Engineer: The target is a nucleotidyltransferase domain-containing protein from Paenibacillus.

Target sequence: MQNIFEVAHTLVNHVRANFPEDIALIAYYGSYAQGTAAKRSDLDFFFIPATSDGYRASLQFVLEDISFDFWPISWERAERMAAFEEPQTTIIANCEILYVRSDEDCARFLKLRETTLQMSR

Starting minibinder: SEEEVEEKLEEAKKLFEEFRKKYPNMEVFVFYDKGKLTVIIEGPIPLEVFFDLFRELLRIVMKRRQ

Here is the predicted structure of the unmutated complex.
């Protein structure tokens, strides 16, 4: 868990400094979000861009058996995922939110999670 | 832009050239694919080195010209 928090802190600081209006939300998923991570587990993050410039924050860094991925999910794609119209709905349902640009962005995302719950019934 | 992509790619390559002086047996692949900078390292290095490189890569990727 310490590894994910150090990464998350660094990532959020850079986004605040360089993309303050361009990224609506950052979250992590996978073993760290599920509490099953080991020291060399993958570091899976996504972000929701708010502008076309936000996509420039994308990064993948792989060191042998550890990967870090920071990849964009548009609002429109997140909506399709939440509605089970695309794969990987569990990313939306089970991620841990690290950063939101605004309360409005946070509320919008949480509504998608509620859609995921309702659709899974 | 293509110029910004080329600048960031060059900065990343320079970072890893300096790093390879300390770890000469590692292999590094650096490329852009559809707007995402991708760096792949093959070779055993300490976990702490991963985090040091991660911080430098974030600085390069996230830098804005303003």
């Amino acid at each position: 868990m310490q590894n994910i928090f150090e990464v998350a802190h660094t990532l959020v600081n850079h986004v605040r400094a360089n993309f303050p209006e361009d990224i609506a939300l950052i979250a992590y998923y996978g073993s760290y979000a599920q509490g099953t991570a080991a020291k060399r587990s993958d570091l899976d993050f996504f972000f929701i861009p708010a502008t076309s410039d936000g996509y420039r924050a994308s990064l993948q860094f792989v060191l042998e058996d550890i990967s870090f991925d920071f990849w964009p999910i548009s609002w429109e794609r997140a909506e399709r995922m939440a509605a089970f119209e695309e794969p990987q709905t569990t990313i939306i349902a089970n991620c841990e939110i690290l950063y939101v640009r605004s309360d409005e962005d946070c509320a919008r995302f949480l509504k998608l999670r509620e859609t995921t719950l309702q659709m899974s019934r | 832009s293509e110029e910004e992509v080329e600048e960031k790619l060059e900065e990343a390559k320079k970072l890893f050239e300096e790093f390879r002086k300390k770890y000469p047996n590692m292999e590094v692949f650096v490329f852009y694919d559809k707007g995402k900078l991708t760096v792949i390292i093959e070779g055993p290095i300490p976990l702490e080195v991963f985090f040091d490189l991660f911080r430098e890569l974030l600085r390069i990727v996230m830098k804005r010209r303003q």

Analyst: All structures and binding effects discussed here are predicted by computation, not measured in a laboratory.

Engineer: The first round changes the binder by Lys14Glu/Val61Met. Lys14, in helix 1, has no steady target contact, while Val61, in helix 2, rests against target Ala57 and Leu59. What happens?

Analyst: The pair is expected to reduce affinity sharply, and no reliable binding arrangement emerges. Methionine may fit poorly in valine's space, but either change could be responsible.

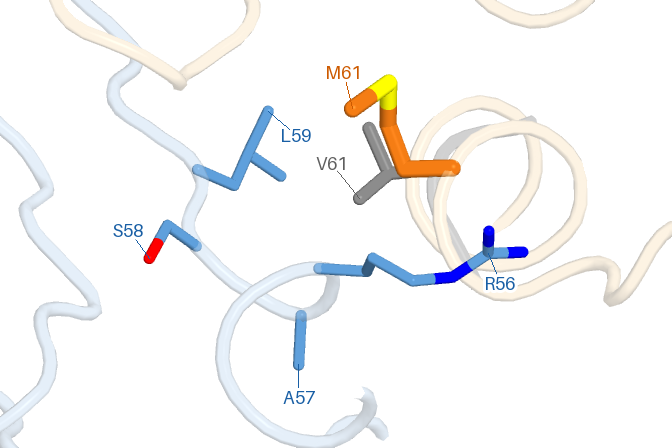
Val61Met near target Ala57 and Leu59, with the old side chain gray, the new one orange and target residues blue. Throughout, dashed lines are the polar contacts of just the one model drawn; the text follows the consensus of the predictions, so the two can differ.

Engineer: What about Phe51Leu? That helix 2 ring lies against target Asn3 and Val7.

Analyst: It is expected to hurt badly. Leucine meets target Glu6 instead, and binder Leu58 loses target Thr10 and Leu59. The ring probably helps seat the helix.

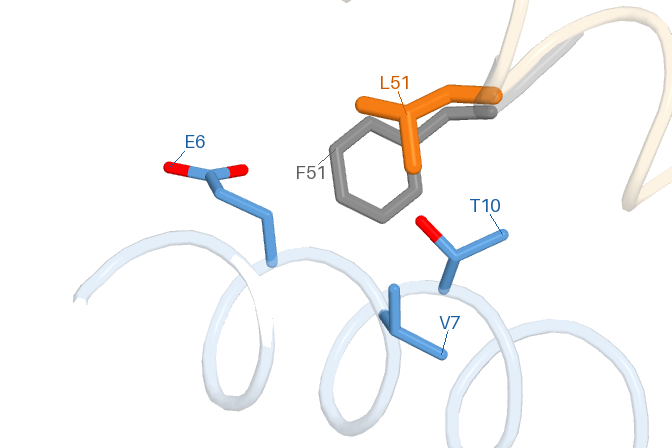
Phe51Leu near target Glu6, Val7 and Thr10, with the old binder overlaid on the new pose.

Engineer: And Leu47Phe/Arg64Gln? Leu47, in helix 2, grazes target Asn3, Lys39, Arg40 and Ile66. Arg64, in the tail, contacts target Asn18 and Phe19 and forms salt bridges with Asp22 and Asp53.

Analyst: This is expected to reduce affinity greatly, leaving the binder's placement uncertain. Neutral glutamine cannot form salt bridges, which may contribute.

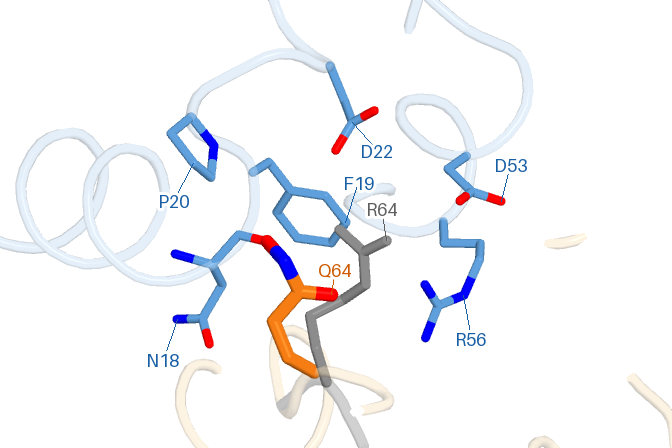
Arg64Gln beside target Asn18, Phe19, Asp22 and Asp53.

Engineer: How does Arg64Lys fare alone, keeping a positive charge where arginine meets those aspartates?

Analyst: It is expected to hurt. Lysine holds no steady target contact, suggesting that arginine's reach and hydrogen bonding matter here beyond its charge.

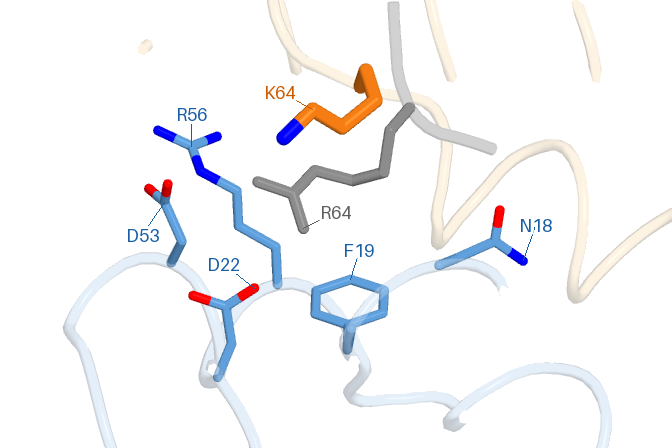
Arg64Lys with target Asn18, Asp22 and Asp53.

Engineer: Leu47Asn replaces the leucine that skims the target around Lys39 and Arg40. What follows?

Analyst: The change is expected to reduce affinity. Asparagine only brushes target Met1 and Gln2, and binder Leu53 loses target Phe61. Even a peripheral leucine may help position the helix.

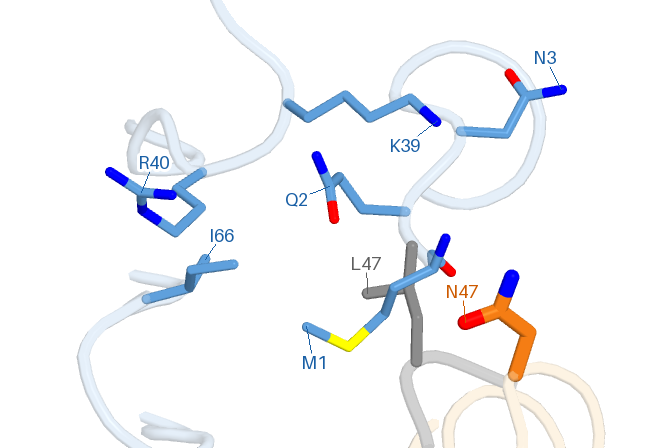
Leu47Asn among target Met1, Gln2, Lys39 and Arg40.

Engineer: What of Arg55Val/Arg64Lys? Arg55, in helix 2, pairs with target Glu6, and Arg64 with target Asp22 and Asp53.

Analyst: Together they are expected to hurt. Val55 touches target His14, and Lys64 keeps a salt bridge only to target Asp53. Lost charge pairing is a plausible cause, though binder Phe54 also leaves target Val7 and Thr10.

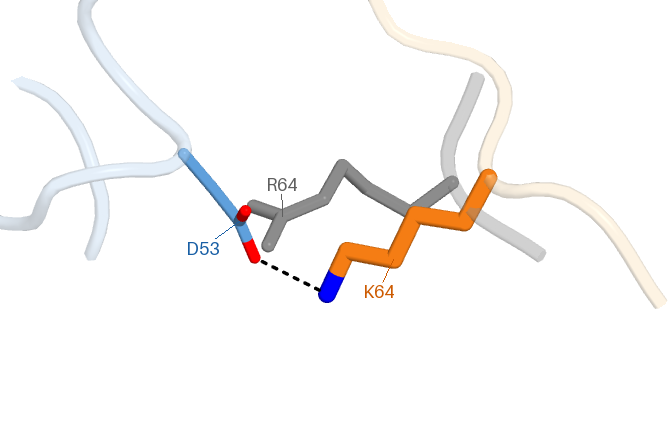
Arg64Lys beside target Asp53, with the old binder overlaid on the new pose.

Engineer: Next is Phe54Tyr/Arg59Lys, in helix 2. Phe54 nestles among target Val7, Thr10, Phe61 and Phe68, while Arg59 just reaches target His14.

Analyst: That round is expected to reduce affinity substantially. Tyrosine trades target Phe68 for Leu59, Lys59 settles against target His14, and the binder's tail loses target Asn18. A hydroxyl may be unwelcome in this greasy pocket, though its effect isn't isolated.

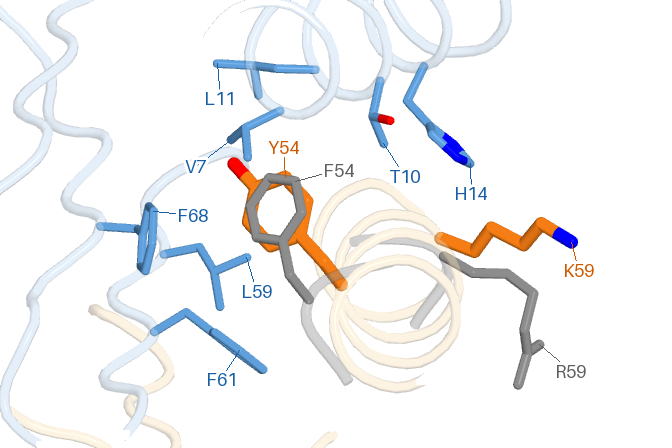
Phe54Tyr/Arg59Lys with target Val7, His14, Phe61 and Phe68.

Engineer: And Leu37Asn, in strand 2? The leucine touches target Leu59, and its backbone hydrogen-bonds to that of target Gln60.

Analyst: It is expected to hurt severely, with no dependable complex predicted. The strand pairing probably needs hydrophobic support that asparagine cannot supply.

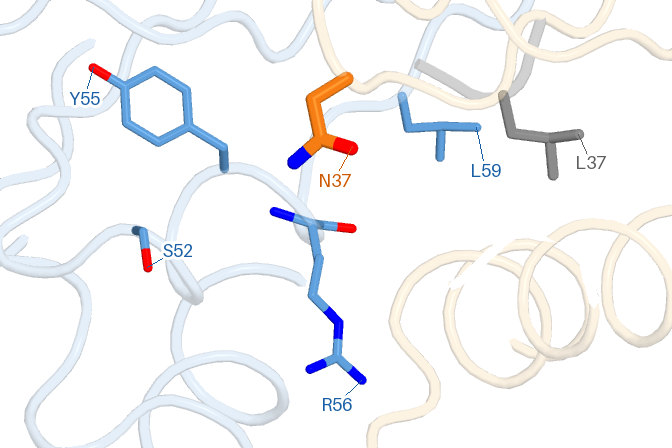
Leu37Asn, superimposed on the earlier pose, near target Tyr55, Arg56 and Leu59.

Engineer: How about Glu42Pro/Met62Phe? Loop residue Glu42 grazes target Glu64. Met62, in helix 2, sits among target His14, Val15, Asn18, Phe19, Ala57 and Phe70.

Analyst: These are expected to reduce affinity steeply, and the binding mode is unresolved. A rigid ring may not fit where flexible methionine does, or proline may distort the loop.

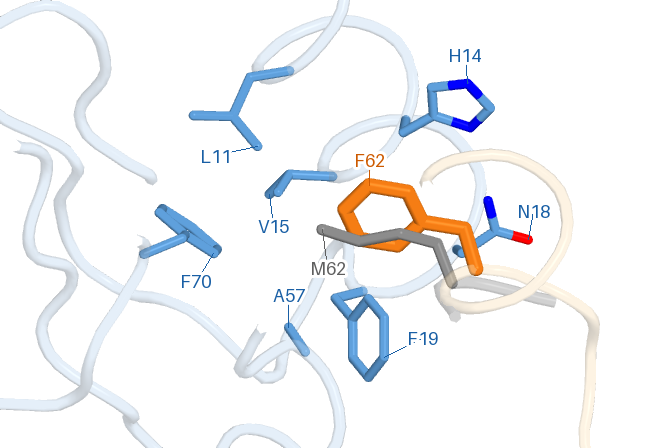
Met62Phe, superimposed on the earlier pose, amid target His14, Val15, Phe19 and Phe70.

Engineer: What does Phe54Gln do in the pocket lined by target Val7, Thr10, Phe61 and Phe68?

Analyst: It is expected to hurt a great deal. Glutamine still reaches target Val7, Phe61 and Phe68, but burying a polar amide among them is probably costly.

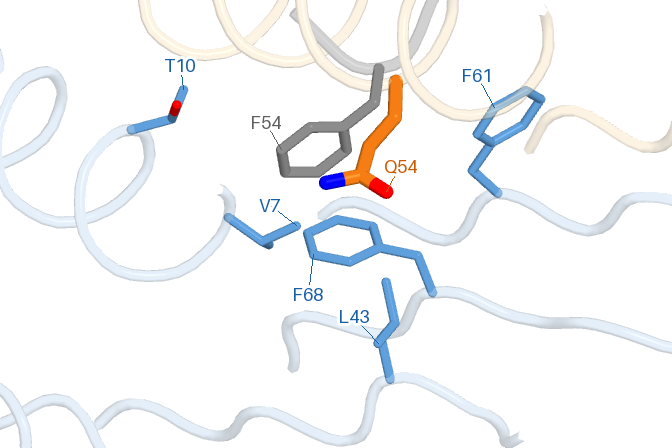
Phe54Gln facing target Val7, Phe61 and Phe68.

Engineer: Take Thr38Ser/Ile41Thr, in strand 2. Thr38 touches target Gln60. Ile41 lies against target Phe61 and Leu63, with backbone hydrogen bonds to Val62 and Glu64.

Analyst: The combination is expected to reduce affinity sharply, and no convincing placement appears. Both side chains shrink and lose hydrophobic surface, which may undermine the paired strands.

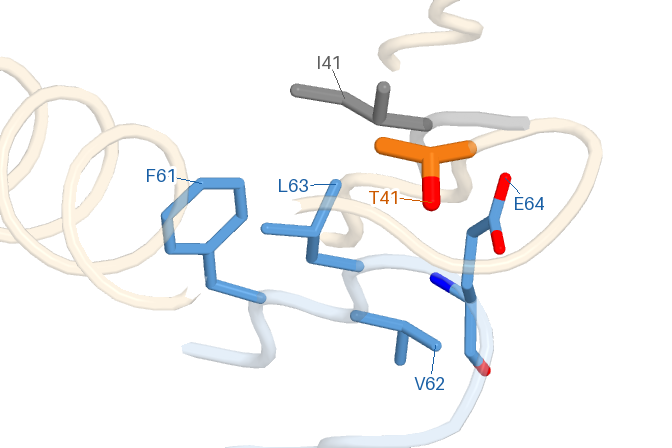
Ile41Thr, superimposed on the earlier pose, alongside target Phe61 through Glu64.

Engineer: And Glu42Ala/Arg64Gln? Glu42 lightly touches target Glu64, while Arg64 bridges to target Asp22 and Asp53.

Analyst: They are expected to hurt heavily, and the new contacts are too uncertain to describe. Losing the salt bridges may matter, but alanine could contribute too. The starting design remains the current lead.

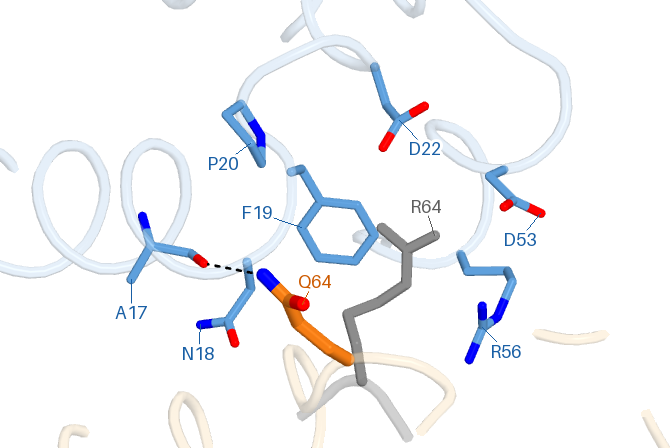
Arg64Gln near target Asn18, Asp22, Asp53 and Arg56.

Engineer: What about Pro44Lys/Arg64Lys? Pro44, in the loop before helix 2, brushes target Glu64, and Arg64 has those same salt bridges.

Analyst: This pair is expected to enhance affinity greatly, and it becomes the current lead. Lys44 lies against target Asp65, while Lys64 touches target Asn18 without the bridges. Binder Ile45 and Leu47 engage target Arg40, and binder Phe16 reaches target Phe61, although some strand contacts go. Since Arg64Lys alone is unfavorable, Pro44Lys likely drives the gain, at least in this pairing, perhaps by freeing the loop and placing positive charge near acidic residues.

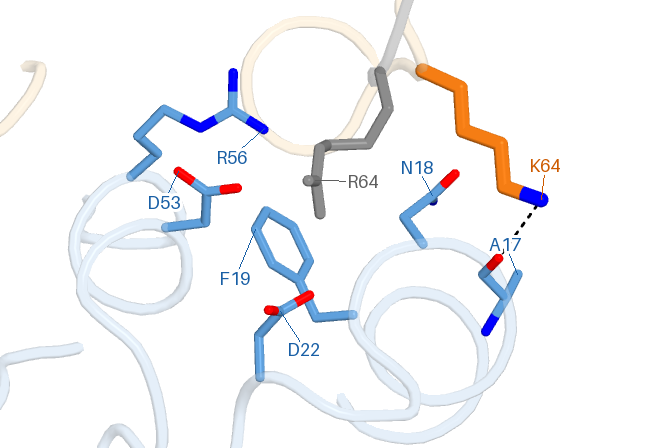
Arg64Lys near target Asn18, Phe19, Asp22 and Asp53.

Engineer: On that background comes Phe54Ile. The ring now contacts target Val7, Phe61 and Phe68.

Analyst: It is expected to help, and joins the current lead. Isoleucine keeps those partners, while binder Leu58 gains target Phe68 and loses His14. Taken with tyrosine and glutamine, this suggests the pocket prefers a fully nonpolar side chain but needs no ring.

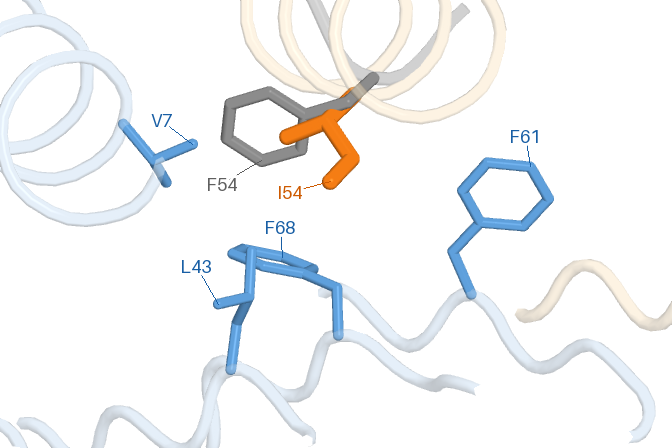
Phe54Ile among target Val7, Leu43, Phe61 and Phe68.

Engineer: And Leu57Tyr, where helix 2 meets target Leu59 and Phe61?

Analyst: That is expected to reduce affinity drastically. Tyrosine keeps only target Leu59, the binder shifts, and its Lys36 and Leu37 lose that same residue. The larger, more polar side chain probably crowds the junction of helix and strand.

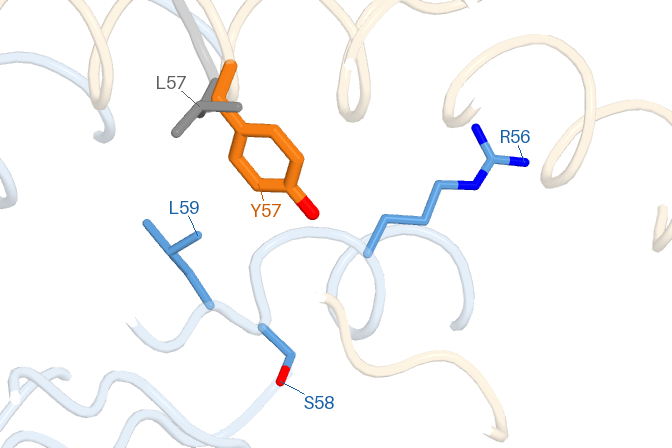
Leu57Tyr near target Arg56, Ser58 and Leu59, with the old binder overlaid on the new pose.

Engineer: How does Thr38Ile/Leu47Asn fare? Thr38 now only skims target Gln60, and Leu47 rests on target Lys39 and Arg40.

Analyst: It is expected to hurt. Ile38 stays marginal, Asn47 hydrogen-bonds to target Met1 and Gln2, and binder Lys44 loses target Asp65. The new bonds apparently fail to repay the lost packing, consistent with Leu47Asn being unfavorable alone.

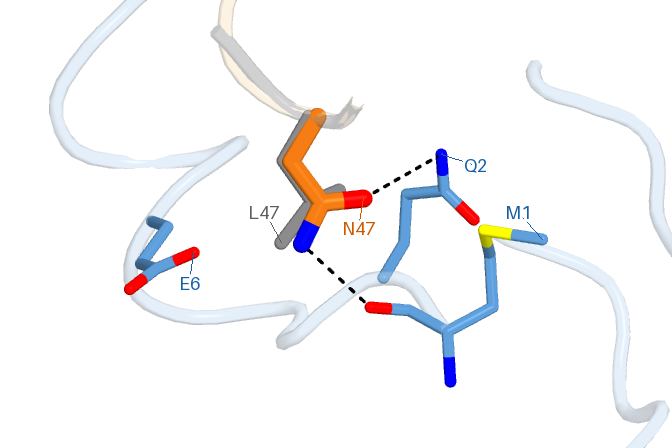
Leu47Asn near target Met1, Gln2 and Glu6, with the old binder overlaid on the new pose.

Engineer: Consider Phe51Glu/Val61Ala. Phe51 contacts target Asn3, Val7 and Leu43, and Val61 meets target Ala57 and Leu59.

Analyst: These changes are expected to reduce affinity. Glu51 hydrogen-bonds to target Thr10 but sits near the like-charged Glu6, while Ala61 scarcely reaches target Arg56. Repulsion and lost hydrophobic contact may both count.

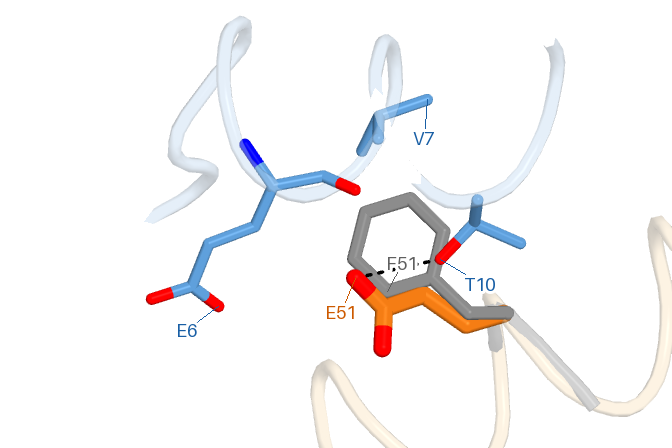
Phe51Glu near target Glu6, Val7 and Thr10, with the old binder overlaid on the new pose.

Engineer: And Arg55Val/Val61Met? Arg55 has its salt bridge to target Glu6, and Val61 sits against target Ala57 and Leu59.

Analyst: The pair is expected to hurt badly. Val55 touches target Glu6 and Val7 without charge pairing, and Met61 exchanges valine's packing for a backbone hydrogen bond to target Asn18. Either loss could explain it.

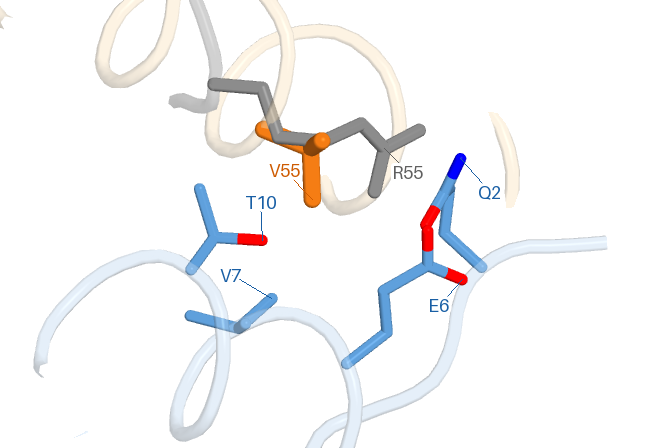
Arg55Val beside target Glu6, Val7 and Thr10.

Engineer: Which design is best overall?

Analyst: The one carrying Pro44Lys/Phe54Ile/Arg64Lys, a combination expected to enhance affinity greatly over the start.

Its sequence: SEEEVEEKLEEAKKLFEEFRKKYPNMEVFVFYDKGKLTVIIEGKIPLEVFFDLIRELLRIVMKKRQ

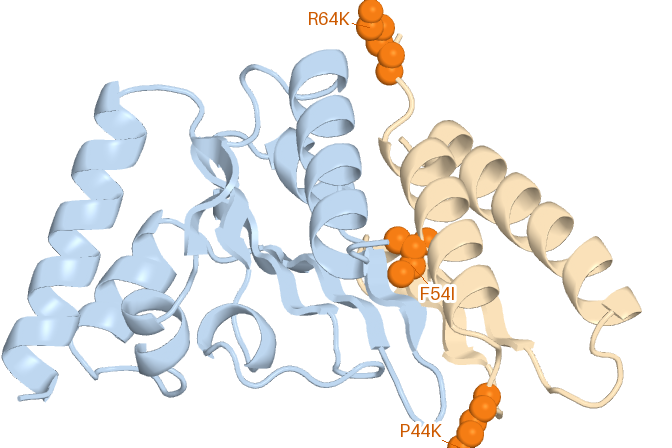
The whole final complex, with the target pale blue, the binder pale orange and side chains that differ from the start as orange spheres.

Engineer: So what does this target want from a binder?

Analyst: The predictions favor a paired strand beside a hydrophobic helix face. Binder Leu37, Val39 and Ile41 bond to the target backbone at Gln60 and Val62, while their nonpolar side chains cover target Leu59 and Phe61. Binder Phe50, Leu53 and Leu58 extend that cover. Along the same helix, the favored choices are leucine at 47 and 57, phenylalanine at 51 and isoleucine at 54.

With evidence only from paired changes, the predictions also favor binder Val61 and Met62 for packing, Arg55 opposite target Glu6, and Lys44 beside target Asp65. The salt bridges from binder position 64 appear dispensable once Lys44 is present. They disfavor polar replacements at binder positions 37, 47 and 54, a smaller or acidic residue at 51, and extra bulk at 57 and possibly at 61 and 62.